The binder covered a long, largely β-stranded surface of LptC, the periplasmic protein of the LPS export ABC transporter. In this 71-residue minibinder, one helix lay across hydrophobic side chains bordered by charged ones, while two short strands paired with the target's backbone. All structures were modelled, and computation rather than measurement judged whether each change increased, reduced or maintained binding.

Target sequence: MGVLVIRGYLAHESGDLAPSKADYRIKEVRLQEQQSARLQWRLVADQAEVFSREGKTVLRKVTITIEEPDRTWTVTGDEGDLHDATKDVEIRKNVVLTGSDGLRLETNTLRWQAKERRVWTNDPVTIFRDGAVIQGQGLEAWMADERTQVKGRLRATFAERPPGRSR

Starting binder, the first parent sequence: ETRTVDVDGNNPRVRHILRDVNYRLRRPARRLARMLDSVLRYLRRIVDLLKANGIEEADVRVRRSDDDDDE

Structure prediction before any mutation:
């Protein structure tokens, strides 16, 4: 069971929010949603700082879990930005995306642009899938167009035997 | 056993894997957008409550009433 702990500070706030200072700092964020007793998603973070003037929330040590009927997706990183108006997300430092179906992606920064339905990074990226490892210098995935590319020179490691023997 | 090779983006196995990755991510990416809307709405409610009580900066622990799994 979570505990609500509030410590008030004397803080500057008027009609204009303080430019470079978080309006609110929320610790031990644990949010989730269930439907018919089945988990839909969970967000856990050690800290959330809300910057109302910028329309941004900055997370520390963030874990996002999305449950689907047939698999679970998890994204972790040391820092994250959530943008109120656009619903864009940036996850930074030690970024790992995993799917319970065997997909794993590692990079230093991973960005989601909601309007464009685009996942991207300009940092080195490693993708693990079906016993293969693909390494590149950036990634762009456009979900609406089914277009994905790994940037820069690529290195791939292939297993001669696929994971499992279903084929 | 494994083989490591230098490839370009036109390698057929690389293209197949990347297309599979895109396909697998489409649904969770749509779910992420809905999750973010809910998360931001909950955070706004917390901020509004704090403002209503004259609290402009606080350390707050938050757990939804639906979160009954691990204590």
């Amino acid at each position: 069971m979570g505990v609500l702990v509030i410590r008030g500070y004397l803080a500057h706030e008027s009609g204009d929010l303080a430019p470079s200072k978080a309006d609110y700092r929320i610790k031990e964020v644990r949010l989730q949603e269930q439907q018919s007793a089945r988990l839909q998603w969970r967000l856990v973070a050690d800290q959330a700082e809300v910057f109302s003037r910028e329309g941004k929330t900055v997370l520390r040590k963030v874990t996002i879990t999305i449950e689907e009927p047939d698999r679970t997706w998890t994204v972790t990183g040391d820092e994250g930005d959530l943008h109120d108006a656009t619903k864009d997300v940036e996850i930074r430092k030690n970024v790992v995306l995993t799917g319970s179906d065997g997909l794993r992606l590692e990079t230093n920064t991973l960005r989601w642009q909601a309007k464009e339905r685009r996942v991207w990074t300009n940092d080195p990226v490693t993708i693990f899938r079906d016993g293969a490892v693909i390494q590149g210098q950036g990634l762009e995935a456009w979900m609406a167009d089914e277009r994905t590319q790994v940037k820069g020179r690529l290195r791939a490691t292939f297993a001669e035997r696929p994971p499992g023997r279903s084929r | 056993e494994t083989r490591t090779v230098d490839v370009d983006g036109n390698n057929p196995r690389v293209r197949h894997i990347l297309r599979d990755v895109n396909y697998r991510l489409r649904r969770p990416a749509r779910r992420l957008a809905r999750m973010l809307d809910s998360v931001l709405r909950y955070l706004r409610r917390i901020v509004d409550l704090l403002k209503a009580n004259g609290i402009e900066e606080a350390d707050v622990r938050v757990r939804r009433s639906d979160d009954d799994d691990d204590e």

Each round made substitutions in the binder and was compared with the parent sequence, the best design up to then.

## Round 1: Positions 30 and 70

Arg30Leu with Asp70Met left predicted binding about the same. Leucine packed against target Arg117, replacing a like-charge neighbour, while position 70 made no lasting contact in either form. The parent sequence was kept.

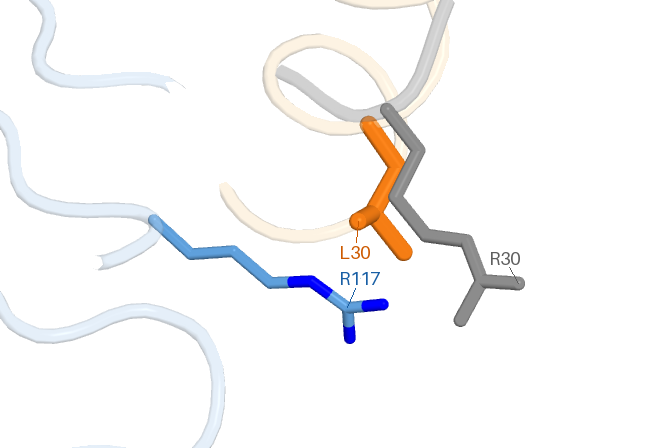
Arg30Leu beside target Arg117, with the old side chain gray, the new one orange and the target blue. In every panel, a dashed line is a polar contact in that particular model; the text counts only contacts that most of the models share.

## Round 2: The loop before the helix

Val7Ala and Gly9Asn were predicted to strengthen binding, and both were carried forward. Alanine kept the backbone hydrogen bond to target Leu154 but gave up packing on Leu154 and Ala156. Where glycine had only grazed the target, asparagine lay against its Gln149 and hydrogen-bonded to the Val150 backbone. This polar anchor may have outweighed the lost packing.

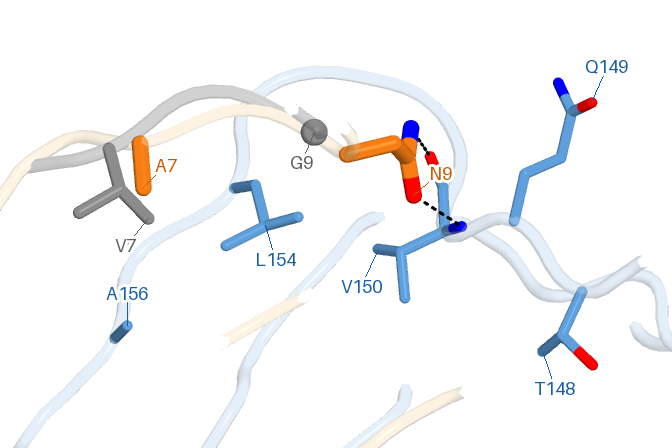
Val7Ala and Gly9Asn near target Gln149, Val150, Leu154 and Ala156.

## Round 3: Around the second strand

Glu56Thr, Glu57Thr and Asp59Thr produced a predicted gain and entered the parent sequence. Binder Thr56 formed a backbone hydrogen bond with target Arg25. Position 57 lost its salt bridge to that arginine but packed on both it and target Lys27. Position 59 exchanged a backbone bond with target Arg7 for packing on Glu28. Threonine favors extended conformations, so better strand pairing is a plausible explanation.

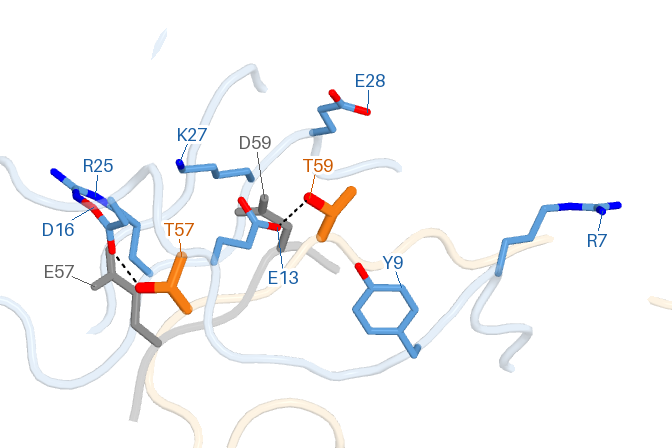
Glu57Thr and Asp59Thr with target Arg7, Arg25, Lys27 and Glu28.

## Round 4: Positions 18, 38 and 61

Leu18Glu, Ser38Leu and Arg61Tyr gave a predicted loss and were dropped. Binder Leu18 had rested on target Ile134, Thr148 and Val150. Glutamate lost the Ile134 contact and brought charge to a rather nonpolar site, probably at a cost despite a hydrogen bond to the Val150 backbone. Binder Leu38 lacked serine's hydrogen bond to target Glu33, and tyrosine reduced a salt bridge with target Glu28 to a hydrogen bond.

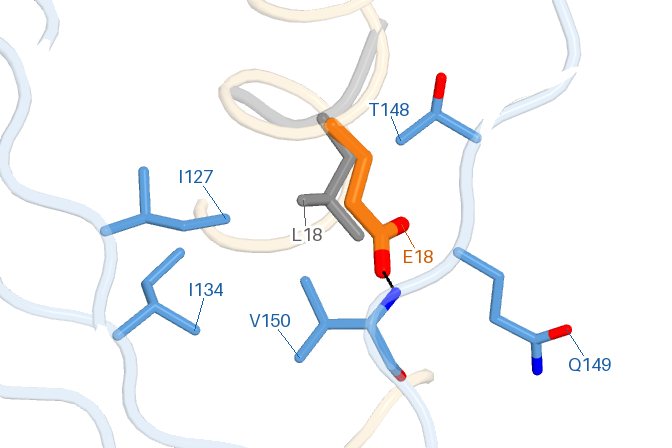
Leu18Glu among target Ile134, Thr148, Gln149 and Val150.

## Round 5: Positions 29 and 57

Ala29Tyr with Thr57Glu was predicted to weaken binding, so the parent sequence stood. Tyrosine retained alanine's contacts with target Trp112 and Met143 and reached Arg117 and the Ala114 backbone, while glutamate formed salt bridges with target Arg25 and Lys27. These added contacts did not explain the loss; crowding by the ring or a poorer strand residue might.

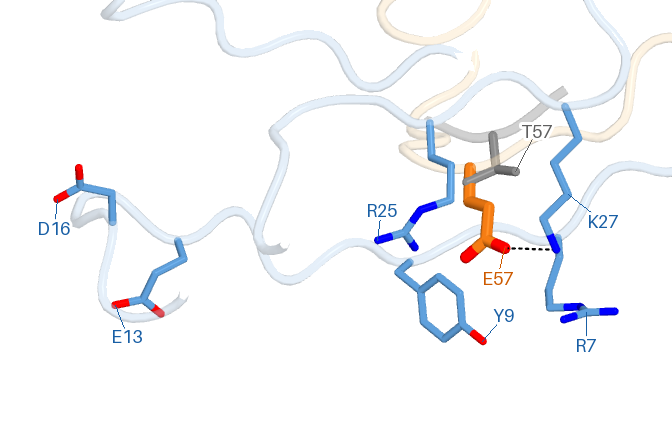
Thr57Glu beside target Arg25 and Lys27.

## Round 6: Positions 1, 17 and 55

Glu1Phe, Ile17Met and Ile55Val made little predicted difference and were not kept. Phenylalanine preserved the backbone bond to target Glu160 and added packing on Pro162. Methionine stayed on target Arg129 and Ile134, trading Phe158 for Ile127 and Ala132, and valine still met target Leu10. Both hydrophobic exchanges seemed tolerated.

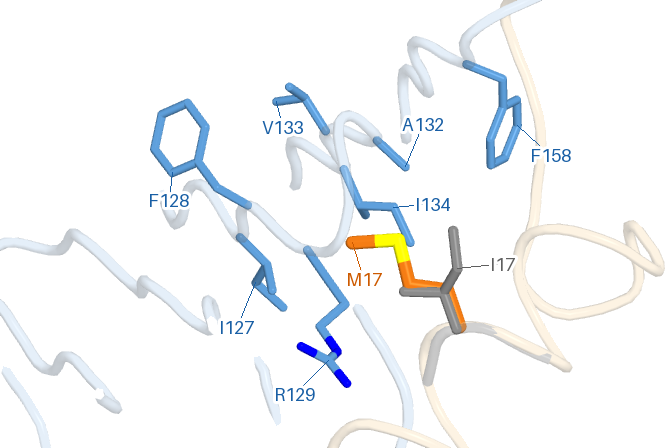
Ile17Met among target Ile127, Arg129, Ala132, Ile134 and Phe158.

## Round 7: Positions 36 and 41

With Leu36Arg and Arg41Ala, predicted binding held steady, and the parent sequence remained. The new arginine kept leucine's contact with target Val89 and hydrogen-bonded to the His83 and Asp84 backbone, a benefit perhaps offset by the like charge of target Lys87. Binder Arg41 had scarcely reached the target, leaving alanine little to lose.

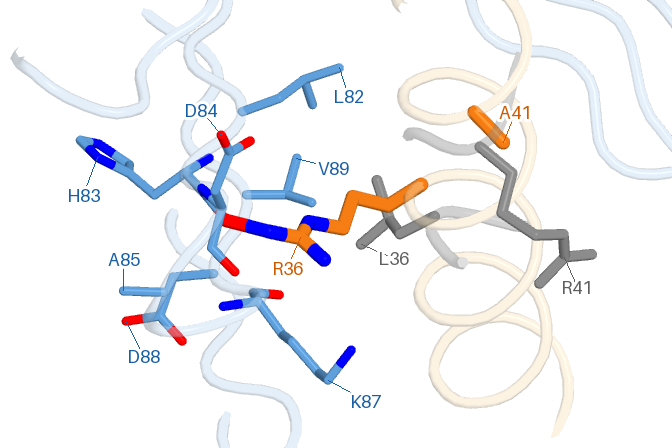
Leu36Arg and Arg41Ala with target His83, Asp84, Lys87 and Val89.

## Round 8: Positions 32 and 63

Leu32Gly and Arg63Ile were predicted to be roughly neutral and were set aside. Glycine surrendered leucine's packing on target Ile66 and Trp112. Binder Met35 now met that isoleucine, and binder Ile63 packed on target Gln32, which arginine had only brushed. Either may have compensated.

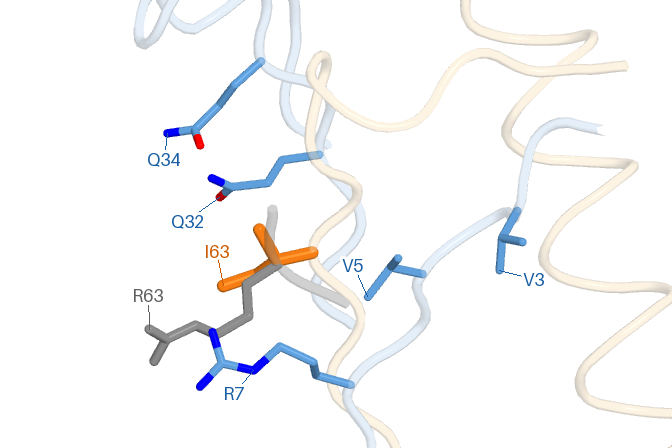
Arg63Ile near target Val3 and Gln32.

## Round 9: Two alanines

Ala7Ile and Ala29Val brought a predicted loss, and both alanines stayed. Isoleucine added packing on target Leu154, Ala156 and Phe158, while valine added target Val119 to Trp112 and Met143. Elsewhere, binder Leu18 lost target Ile134. The larger side chains may have disturbed the fit, and β-branched valine suits a helix poorly, but neither substitution was tested alone.

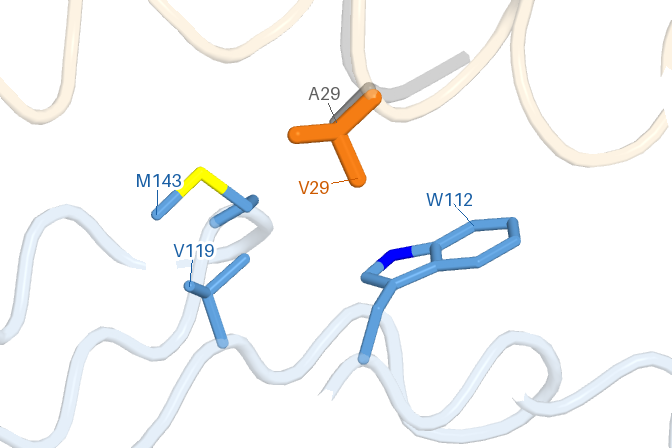
Ala29Val against target Trp112, Val119 and Met143.

## Round 10: Positions 22 and 47

Asn22Glu with Val47Thr roughly preserved predicted binding and was not adopted. Glutamate lost asparagine's hydrogen bonds to target Thr148 and the Trp142 and Arg147 backbone, but packed on Met143, Glu146 and Thr148. Threonine, similar in shape to valine, remained on target Tyr24 and Val50. The hydrogen bonds therefore appeared replaceable.

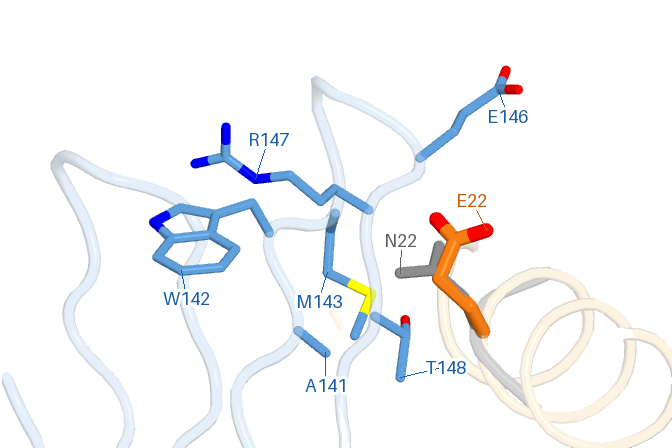
Asn22Glu near target Trp142, Met143, Glu146, Arg147 and Thr148.

## Round 11: Positions 17, 26 and 32

Ile17Asp, Arg26Trp and Leu32Ala were predicted to weaken binding and were discarded. Aspartate gained a salt bridge to target Arg129 but abandoned Ile134 and Phe158. Tryptophan forfeited the salt bridge to target Glu146, and alanine lost target Trp112. Since glycine had been tolerated at binder position 32, the other two substitutions were likelier causes.

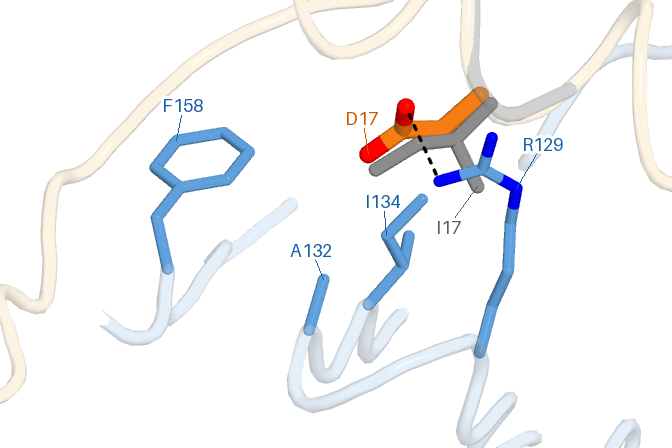
Ile17Asp with target Arg129, Ile134 and Phe158.

## Round 12: Two glutamines

Arg31Gln and Asp37Gln yielded neither a predicted gain nor a loss, leaving the parent sequence in place. Position 31 lost hydrogen bonds to target Gln40 and the Glu67 backbone but still touched Ile66. Position 37 packed on target Lys87 without its former salt bridge. Neither charge seemed essential.

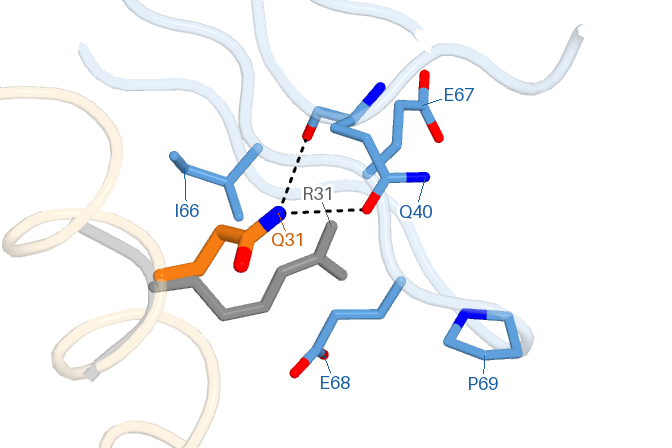
Arg31Gln beside target Gln40, Ile66, Glu67 and Glu68.

## Round 13: Positions 24, 30 and 32

After Arg24Asn, Arg30Glu and Leu32Arg, predicted binding was essentially unchanged, and none was retained. Asparagine replaced a salt bridge to target Asp101 with a hydrogen bond and removed a positive charge near target Arg71 and Arg129, effects that may have cancelled. Binder Glu30 made no persistent contact, while binder Arg32 kept target Ile66 and swapped Trp112 for Trp73.

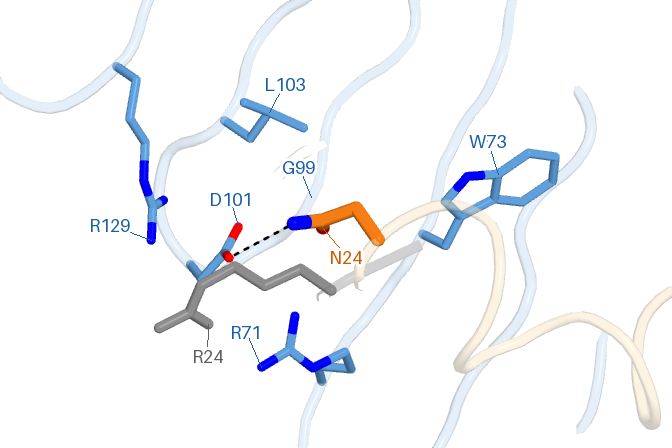
Arg24Asn among target Arg71, Trp73, Asp101, Leu103 and Arg129.

## Round 14: Proline and glycine

Ile46Pro with Arg61Gly led to a predicted loss and went no further. Isoleucine's packing on target Ile26 vanished, as did arginine's salt bridge to target Glu28 and its packing on Arg30. Proline, lacking a backbone hydrogen-bond donor, may also have distorted the helix.

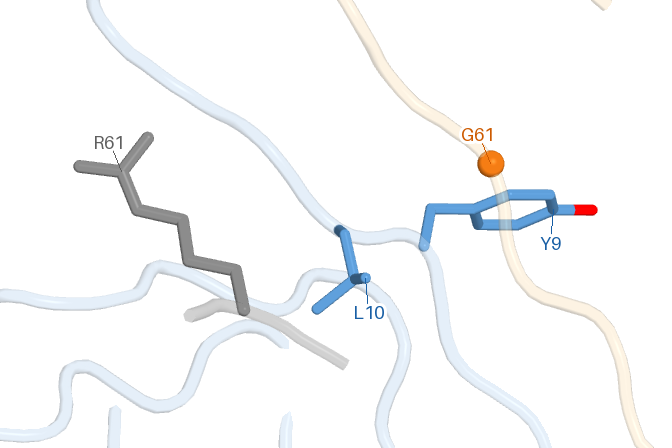
Arg61Gly with target Tyr9 and Leu10, the old binder superimposed on the new pose.

## Round 15: Positions 47, 58 and 61

Val47Trp, Ala58Arg and Arg61Trp were predicted to weaken binding, and the parent sequence stayed. Binder Ala58 had paired with the backbone of target Arg25 and Lys27, whereas arginine bonded to target Gly8. Binder Trp47 lost target Val50, and binder Trp61 left target Glu28 for Val5. The added bulk probably displaced the second strand.

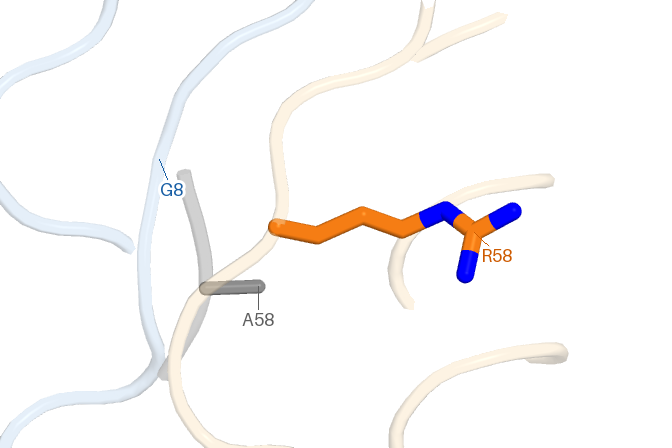
Ala58Arg with target Gly8, the old binder overlaid on the new pose.

## Round 16: Positions 9, 17 and 38

Asn9Leu, Ile17Met and Ser38Met resulted in a predicted loss and were not kept. Leucine could not reproduce asparagine's hydrogen bond to the target Val150 backbone. Binder Met38 stayed on target Trp41 but lost Glu33. Binder Met17 packed much as in round 6, where it was tolerated, so suspicion fell on positions 9 and 38.

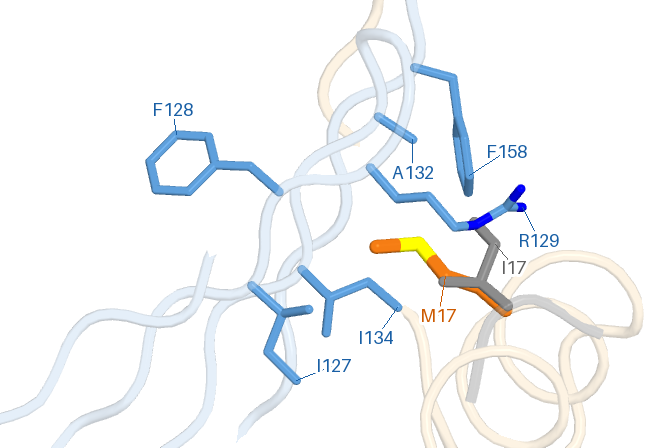
Ile17Met with target Ile127, Phe128, Arg129, Ala132 and Ile134.

## What the target asked of a binder

The best design came from round 3. It carried Val7Ala, Gly9Asn, Glu56Thr, Glu57Thr and Asp59Thr, and was predicted to bind more strongly than the start.

Final sequence: ETRTVDADNNNPRVRHILRDVNYRLRRPARRLARMLDSVLRYLRRIVDLLKANGITTATVRVRRSDDDDDE

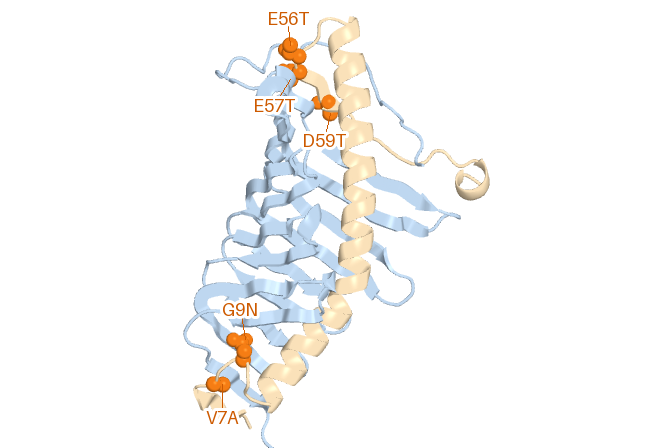
The final complex, with the target pale blue, the binder pale orange and side chains differing from the start as orange spheres.

The predictions favor backbone pairing at both ends of the interface: the binder's first strand along target Leu154 to Glu160, and a threonine-rich second strand, with a small residue at 58, along target Arg25 to Lys27. Between them, they favor hydrophobic side chains at binder positions 17 and 18, facing target Ile134, and at 46, facing target Ile26. Useful polar residues appear to be binder Asn9, reaching the target Val150 backbone, and binder Arg61, paired with target Glu28, and perhaps binder Arg26 and Ser38. Positions 30, 32 and 36 accepted very different side chains.

The predictions argue against acidic residues at binder positions 17 and 18, enlarging Ala29, proline within the helix and bulk around the second strand. Because substitutions always came in groups, each of these assignments remains an inference.